The starting design is a 74-residue minibinder aimed at a bacterial hydrogenase formation chaperone of the HypC/HybG/HupF family.

Target sequence: MCLAVPGKLIEIFDEASLKMGRIDYNGTVTKACLEYVPEARVGQYALVHAGFAISILDEEEARHSLAAWQELKEKMEGL

Starting binder: SGMFFSLQQRLAAGISPEEAARQFFGDMREIHQHHGNPEVARKSLRLVRREILNSPDLSQEDKDIILRVQDEFQ

Here is the predicted structure of the unmutated complex.
């Protein structure tokens, strides 16, 4: 299972005939392809893998995912 | 694109160009197979190939290695 960190979808645009989104990871912004999550809306969070948004989360779901990810990260750093 | 950025992150982590490309294009293939949309697959692979070719941050040797790996996955 790939551990993906949710990022906030802040813009939707077209590039190279693909629906694309700008994803904000606490100030670091990158692009992701949204073609596999056509329901995506600005303000939602996306799980991105290999440059593709593969799941869309609301804010509460994103908080739970980020909290779980942070707990795992702390365990890894403690090793 | 975020696709190319994902490849660059693997390189920044110290993974060799060949292994980084195998991991990245393997992940892309798995995603495209899961969703079953050949048009999206074709467009995305074309976009990332152009970004690799035009990158000022990759040596020509690294570009050649990465593109050969991409060809194996197409």
């Amino acid at each position: 299972m790939c551990l993906a960190v949710p990022g906030k979808l802040i813009e939707i645009f077209d590039e190279a005939s693909l629906k694309m989104g700008r994803i904000d990871y606490n100030g670091t912004v990158t692009k992701a392809c949204l073609e596999y999550v056509p329901e995506a809306r600005v303000g939602q969070y996306a799980l991105v893998h290999a440059g593709f948004a593969i799941s869309i989360l609301d804010e509460e779901e994103a908080r739970h995912s980020l909290a779980a990810w942070q707990e795992l990260k702390e365990k890894m750093e403690g090793l | 694109s975020g696709m190319f950025f994902s490849l660059q992150q693997r390189l920044a982590a110290g993974i060799s160009p060949e292994e980084a490309a195998r991991q990245f294009f393997g992940d892309m293939r798995e995603i495209h197979q899961h969703h079953g949309n050949p048009e999206v697959a074709r467009k995305s692979l074309r976009l990332v190939r152009r970004e690799i070719l035009n990158s000022p941050d990759l040596s020509q040797e690294d570009k050649d290695i990465i593109l050969r790996v991409q060809d194996e996955f197409q």

Every structure and effect described here is predicted, and none rests on a binding measurement.

The binder's second and third helices settle around the target's Tyr36, His49 and Phe52, with binder Ile31 touching each of those rings. Its N-terminal loop runs beside the target strand that carries Thr30 and Lys31. Each round mutates the running best, which is initially this design.

## Round 1

Ile31→Ala, Ala41→Leu and Leu47→Glu give a large predicted loss. The variant has no reliable pose, so explanations are tentative. Alanine probably cannot fill Ile31's place among the target's rings, and glutamate puts a charge where Leu47 met the target's nonpolar Ala16.

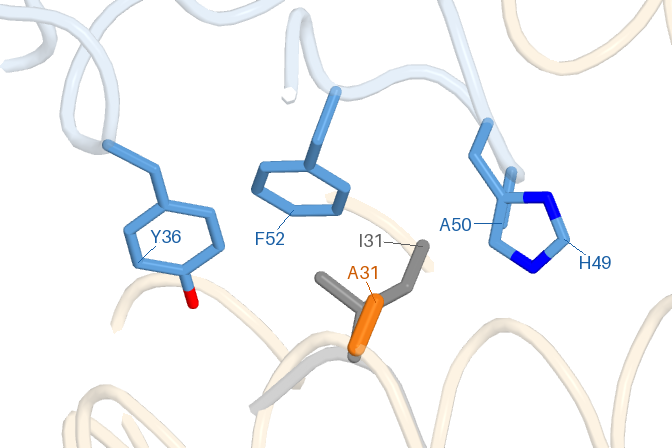
Ile31→Ala beside target Tyr36, His49 and Phe52, with the old side chain gray, the new one orange and target residues blue. These views use one predicted model apiece and draw its polar contacts as dashes; some don't hold up in repeat predictions, and the text doesn't count them.

## Round 2

With Asp27→Ala, Lys43→Gln and Leu47→Met, the design is predicted to bind more weakly. Hydrogen bonds from Asp27 to target His49 and from Lys43 to the backbone of target Ser17 disappear. Met47 trades target Ala16 for Glu15 and Met20, apparently too little compensation.

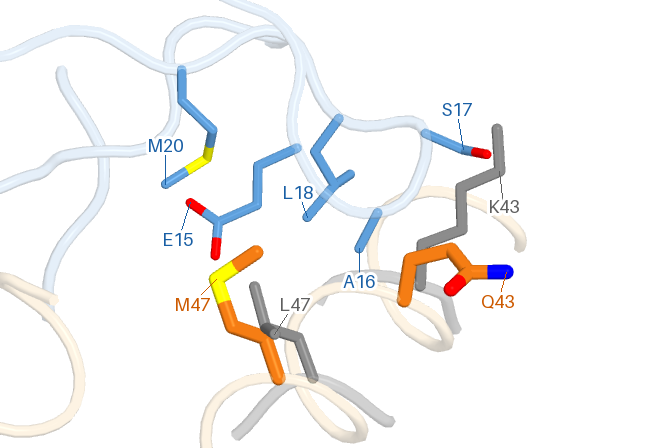
Lys43→Gln and Leu47→Met near target Glu15, Ser17, Leu18 and Met20.

## Round 3

Phe24→Val, Ile31→Phe and Val40→Tyr are computed to be strongly unfavorable. No trustworthy pose emerges. Ile31 and Val40 both lay against target Tyr36, so rings at both positions may crowd it.

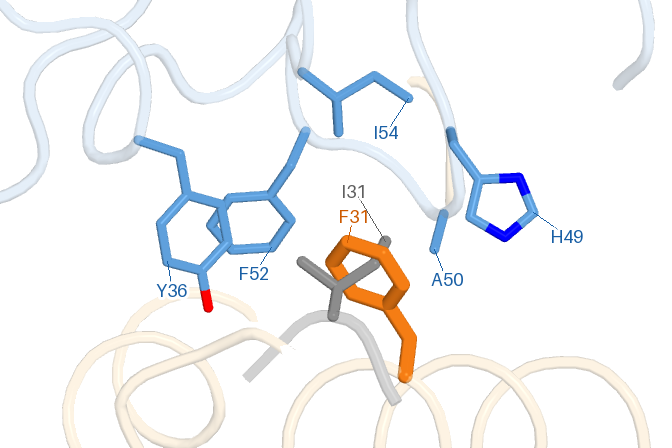
Ile31→Phe among target Tyr36, His49, Phe52 and Ile54.

## Round 4

Ser1→Asn, Phe24→Ser and Val40→Leu leave predicted binding about the same and are not kept. Asn1 forms backbone hydrogen bonds with target Val29 and Lys31, and the longer Leu40 reaches target Phe52. Those additions may be offset as Ser24 only grazes target Ala50, and binder Gly2 and Asp27 lose their bonds to target Lys31 and His49.

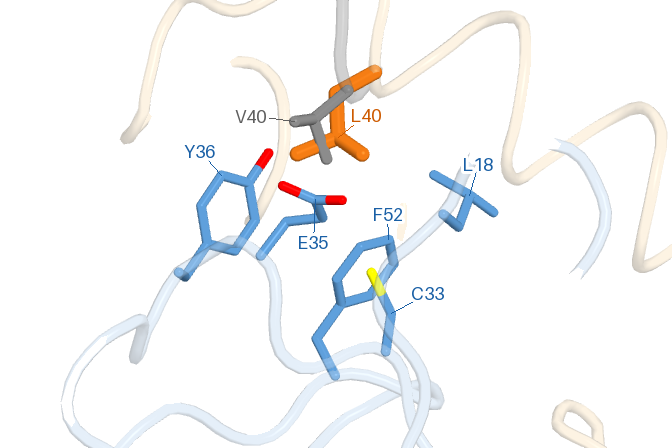
Val40→Leu next to target Glu35, Tyr36 and Phe52.

## Round 5

Phe24→Gln, Val40→Ile and Ala41→Thr make no clear difference to computed binding, so the starting design stays. Gln24 adds a hydrogen bond to the backbone of target Ala50, while Ile40 keeps valine's partners. A new hydrogen bond may only repay the cost of taking polar groups out of water.

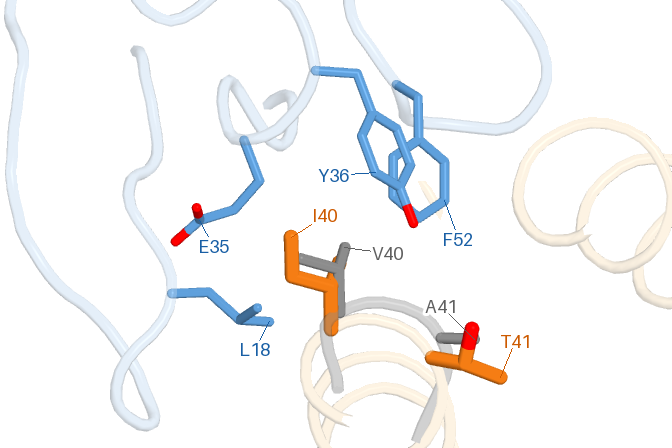
Val40→Ile and Ala41→Thr with target Glu35, Tyr36 and Phe52.

## Round 6

The variant carrying Phe24→Leu, His32→Tyr and Ser44→Tyr is expected to be a weaker binder. Its placement is uncertain. Tyrosine may be too large where Ser44 met target Phe52, or may fail to reproduce His32's hydrogen bond to target Tyr36.

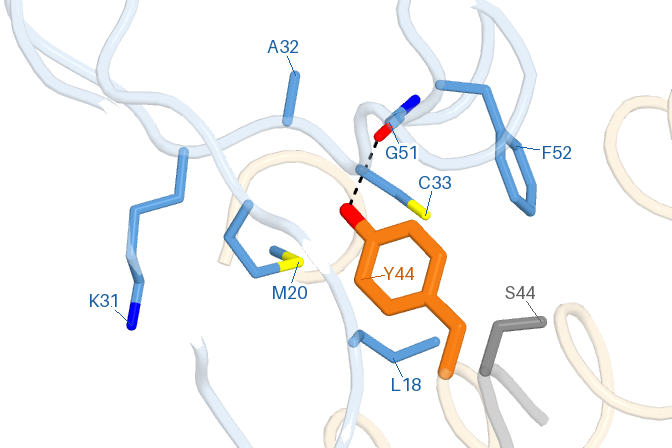
Ser44→Tyr near target Cys33, Gly51 and Phe52.

## Round 7

Ser6→Tyr, His35→Val and Lys43→Tyr bring a steep predicted loss, with no dependable pose to explain it. Ser6 sat against target Ala50, where a ring may not fit. Replacing His35 and Lys43 could also disturb their respective contacts with target Tyr36 and Ser17.

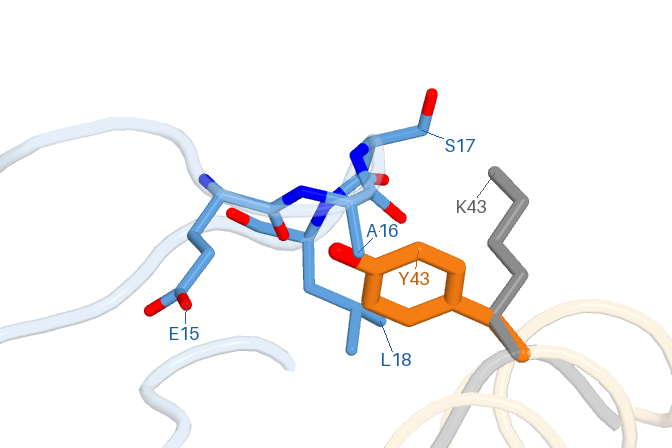
Lys43→Tyr near target Ala16, Ser17 and Leu18, with the variant overlaid on the earlier design's pose.

## Round 8

Together, Ile31→Leu, Val40→Met and Ser44→Trp are computed to be unfavorable. Leu31 exchanges target His49 for Ile54, and Met40 extends to target Leu18 and Phe52. Trp44 covers target Cys33, Gly51 and Phe52, while binder Met3 leaves the latter two. The bulky ring may therefore displace existing packing as it adds its own.

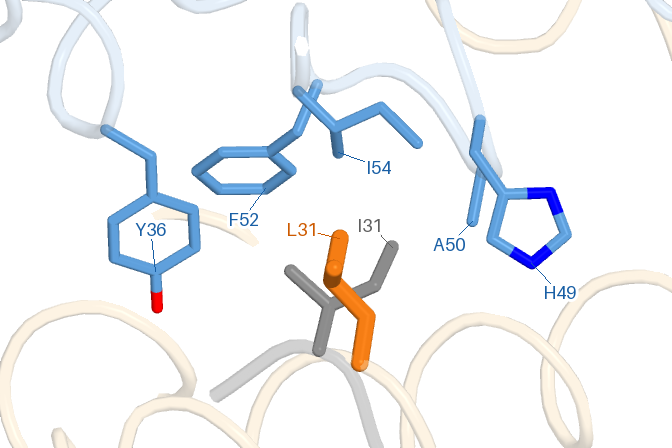
Ile31→Leu with target Tyr36, His49, Phe52 and Ile54.

## Round 9

With Ser1→Ala, Phe5→Arg and His32→Glu, the design is predicted to bind much more tightly and becomes the running best. Where Ser1 hardly met the target, Ala1 rests on target Thr30 and takes over from Gly2 in pairing with the backbone of target Lys31. Arg5 reaches target Tyr25, and binder Met3 adds target Met20 and Cys33.

Glu32, however, gives up histidine's contacts with target Tyr36 and Phe52. A better-seated N-terminus could explain the gain, though no single mutation can claim it.

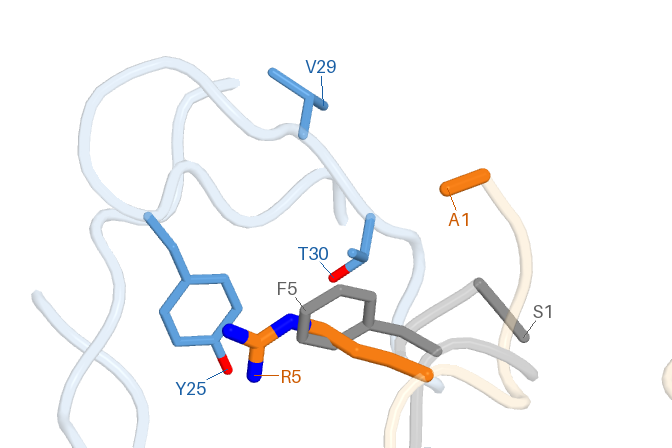
Ser1→Ala and Phe5→Arg beside target Tyr25, Val29 and Thr30, with the old binder overlaid on the new pose.

## Round 10

Asp27→Tyr, Met28→Phe and Lys43→Leu are expected to make a far weaker binder. It cannot be placed with confidence. Asp27 and the flexible Met28 lay against target His49 and Phe52 respectively, where rigid rings may be hard to accommodate.

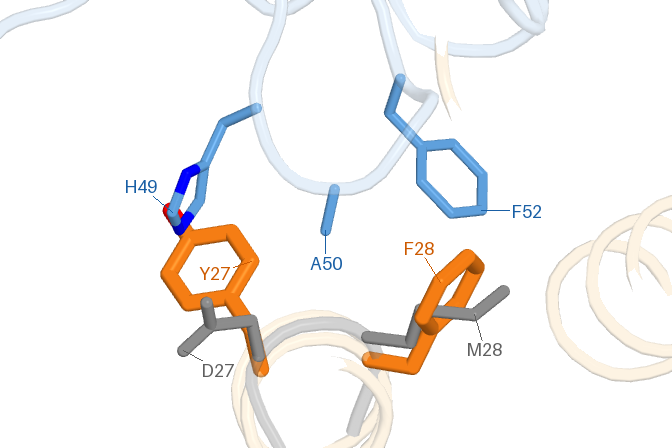
Asp27→Tyr and Met28→Phe near target His49, Ala50 and Phe52, with the variant overlaid on the earlier design's pose.

## Round 11

A large predicted loss follows His35→Phe, Val40→Lys and Lys43→Thr. Phe35 still meets target Tyr36, but Lys40 loses valine's contact with that ring, and Thr43 no longer touches target Ser17. Binder Met3 also leaves target Cys33 and Phe52. A charge at position 40 plausibly suits this partly nonpolar patch poorly, even with target Glu35 nearby.

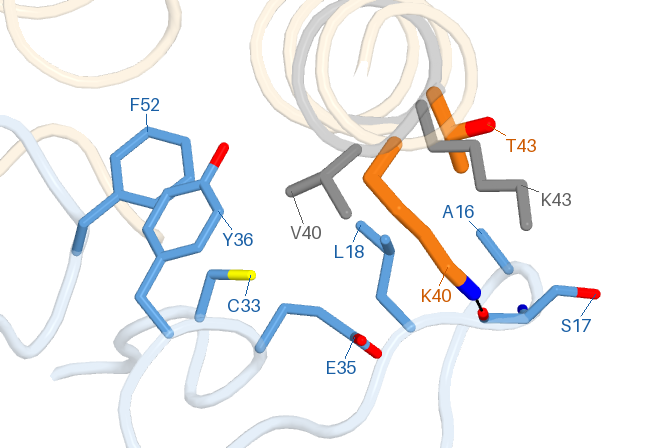
Val40→Lys and Lys43→Thr among target Ser17, Leu18, Glu35 and Tyr36.

## Round 12

After Ala1→Leu, Ser6→Leu and Asn37→Leu, the design is predicted to bind more weakly. Leu1 adds a backbone hydrogen bond with target Val29, Leu37 closes on target Tyr36, and binder Asp27 regains its bond to target His49. These contacts do not account for the loss.

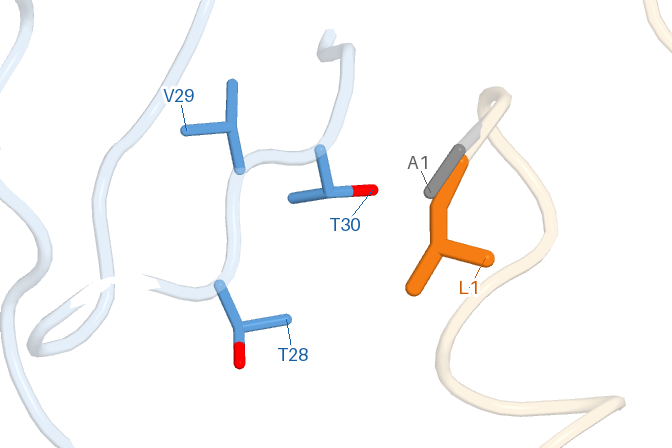
Ala1→Leu alongside target Thr28, Val29 and Thr30.

## Round 13

Ala1→Leu, Arg5→Phe and Ser44→Phe are computed to be highly unfavorable. Leu1 lacks alanine's backbone bond to target Lys31. Phe44 spreads over target Cys33, Gly51 and Phe52, exactly the residues that binder Met3 loses. As in round 8, a ring at position 44 seems to compete with Met3.

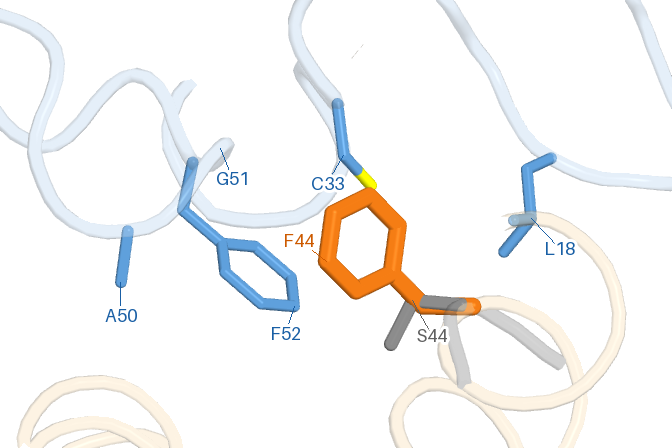
Ser44→Phe with target Leu18, Cys33, Gly51 and Phe52.

## Round 14

Gly2→Asn, Arg5→Phe and Glu32→His yield a predicted gain and are carried forward as the running best. Restored His32 hydrogen-bonds to target Tyr36 and leans on target Phe52, where glutamate had no lasting contact. Asn2 takes over Ala1's backbone bond to target Lys31, and Phe5 lies across target Thr28 and Thr30.

Histidine's compact, polar ring plausibly suits its aromatic neighbors, but its contribution is not isolated here.

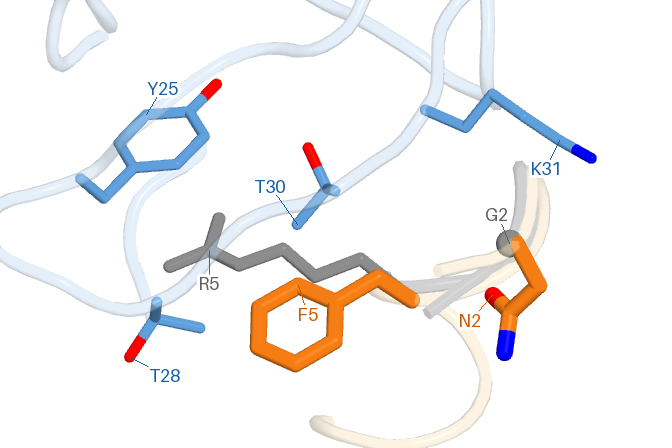
Arg5→Phe and Gly2→Asn near target Tyr25, Thr28, Thr30 and Lys31.

## Round 15

Ile31→Tyr, Asn37→Met and Lys43→Leu produce a predicted loss. Tyr31 shifts from target His49 to Ile54, as leucine did earlier, and Leu43 has no amino group to bond with the backbone of target Ser17. Met37's closer contact with target Tyr36 apparently cannot make up for this.

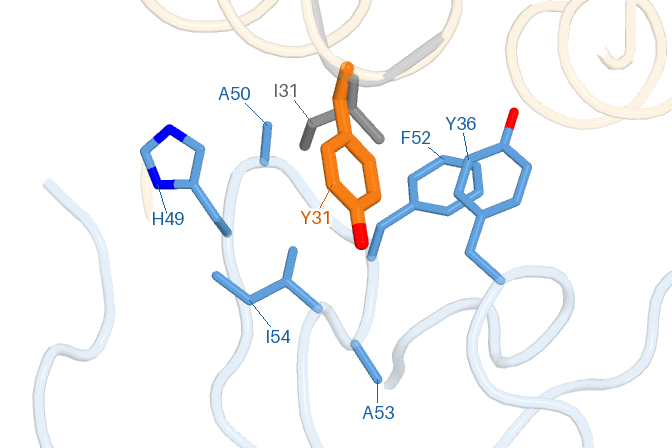
Ile31→Tyr beside target Tyr36, His49, Phe52 and Ile54.

## Round 16

Combining Phe5→Ser, Val40→Trp and Glu51→Thr is expected to give a much weaker binder. The pose is unresolved. Tryptophan may overfill valine's space among target Leu18, Glu35, Tyr36 and Phe52. The other mutations remove Phe5's ring from the target strand and Glu51's salt bridge with target Lys31.

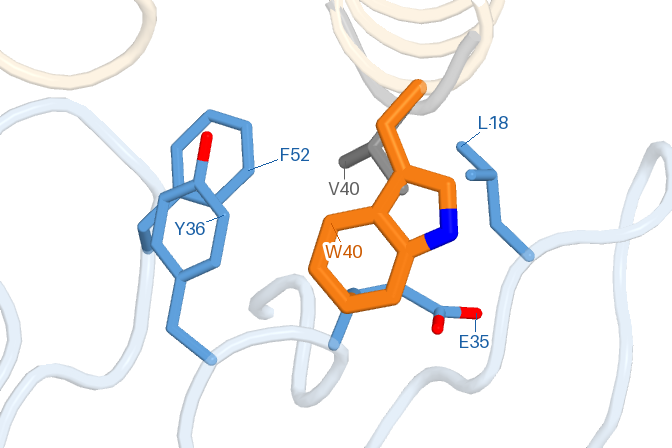
Val40→Trp among target Leu18, Glu35, Tyr36 and Phe52.

## Round 17

Predicted binding is essentially unchanged by Ala1→Ser, Gln23→Glu and Asp27→Glu, and the running best stands. Ser1 gains a hydrogen bond to target Arg22, perhaps balancing the one to target His49 that the longer Glu27 loses. Binder position 23 makes no stable target contact either way.

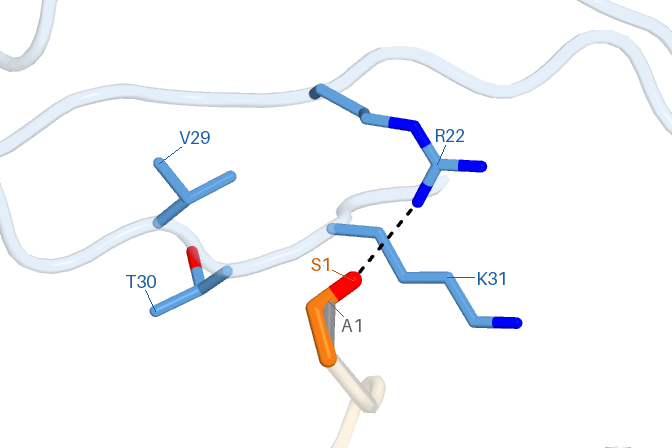
Ala1→Ser near target Arg22, Thr30 and Lys31.

## Round 18

Ala1→Ser, Asn2→Gly and Glu30→Arg are computed to be roughly neutral and are not adopted. Gly2 loses the backbone bond to target Lys31, but Ser1 pairs with target Val29 and Lys31 instead, suggesting that either position can hold the strand. Arg30, like the glutamate it replaces, has no persistent target partner.

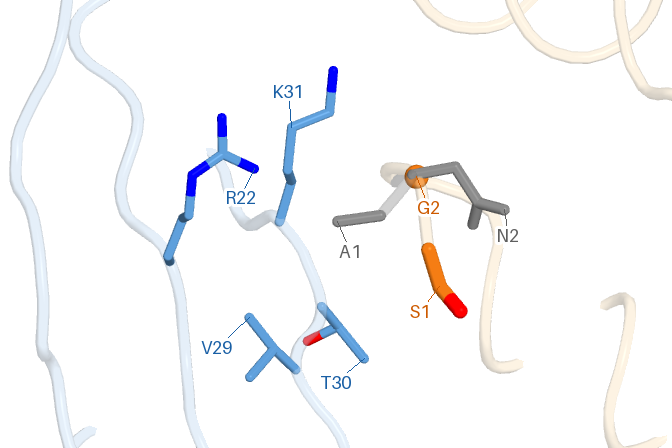
Ala1→Ser and Asn2→Gly alongside target Val29, Thr30 and Lys31.

## What the predictions favor

The best design overall comes from round 14: ANMFFSLQQRLAAGISPEEAARQFFGDMREIHQHHGNPEVARKSLRLVRREILNSPDLSQEDKDIILRVQDEFQ

It is predicted to bind far more tightly than the starting design, yet differs only by Ser1→Ala and Gly2→Asn. Round 18 reverses both, alongside Glu30→Arg, with little effect. The contacts do not resolve that puzzle, so neither new side chain should be considered essential.

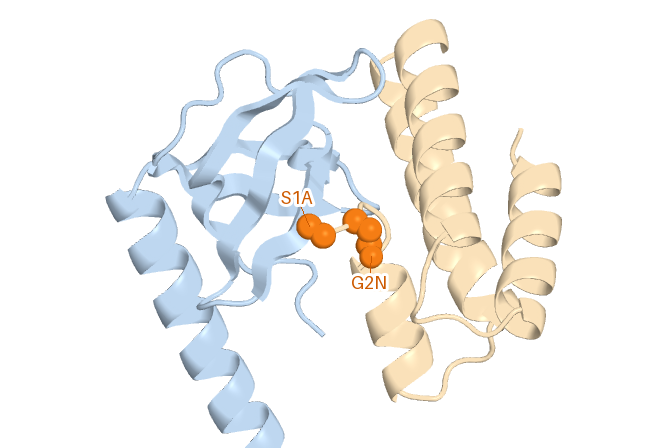
The whole final complex, with the target pale blue, the binder pale orange and the side chains changed by Ser1→Ala and Gly2→Asn as orange spheres.

The predictions favor medium-sized nonpolar side chains around the target's Tyr36, His49 and Phe52. The binder supplies Met28, Ile31 and Val40, with leucine or isoleucine apparently tolerated at position 40. Beside them, binder His32 hydrogen-bonds to target Tyr36, although round 9 gains without it, and binder Lys43 reaches the backbone of target Ser17. Every variant replacing Ile31 or Lys43 is a predicted loss, though always in combination with other mutations.

At the binder's N-terminus, the favored arrangement pairs the backbone with target Lys31, lays a large side chain at position 5 over target Thr30, and seats Met3 on target Gly51 and Phe52. A small residue at binder position 44 appears to leave room for that methionine. The changes to avoid, judging from these combined mutations, are aromatic rings at binder positions 31, 40 and 44, alanine at 31, and lysine at 40.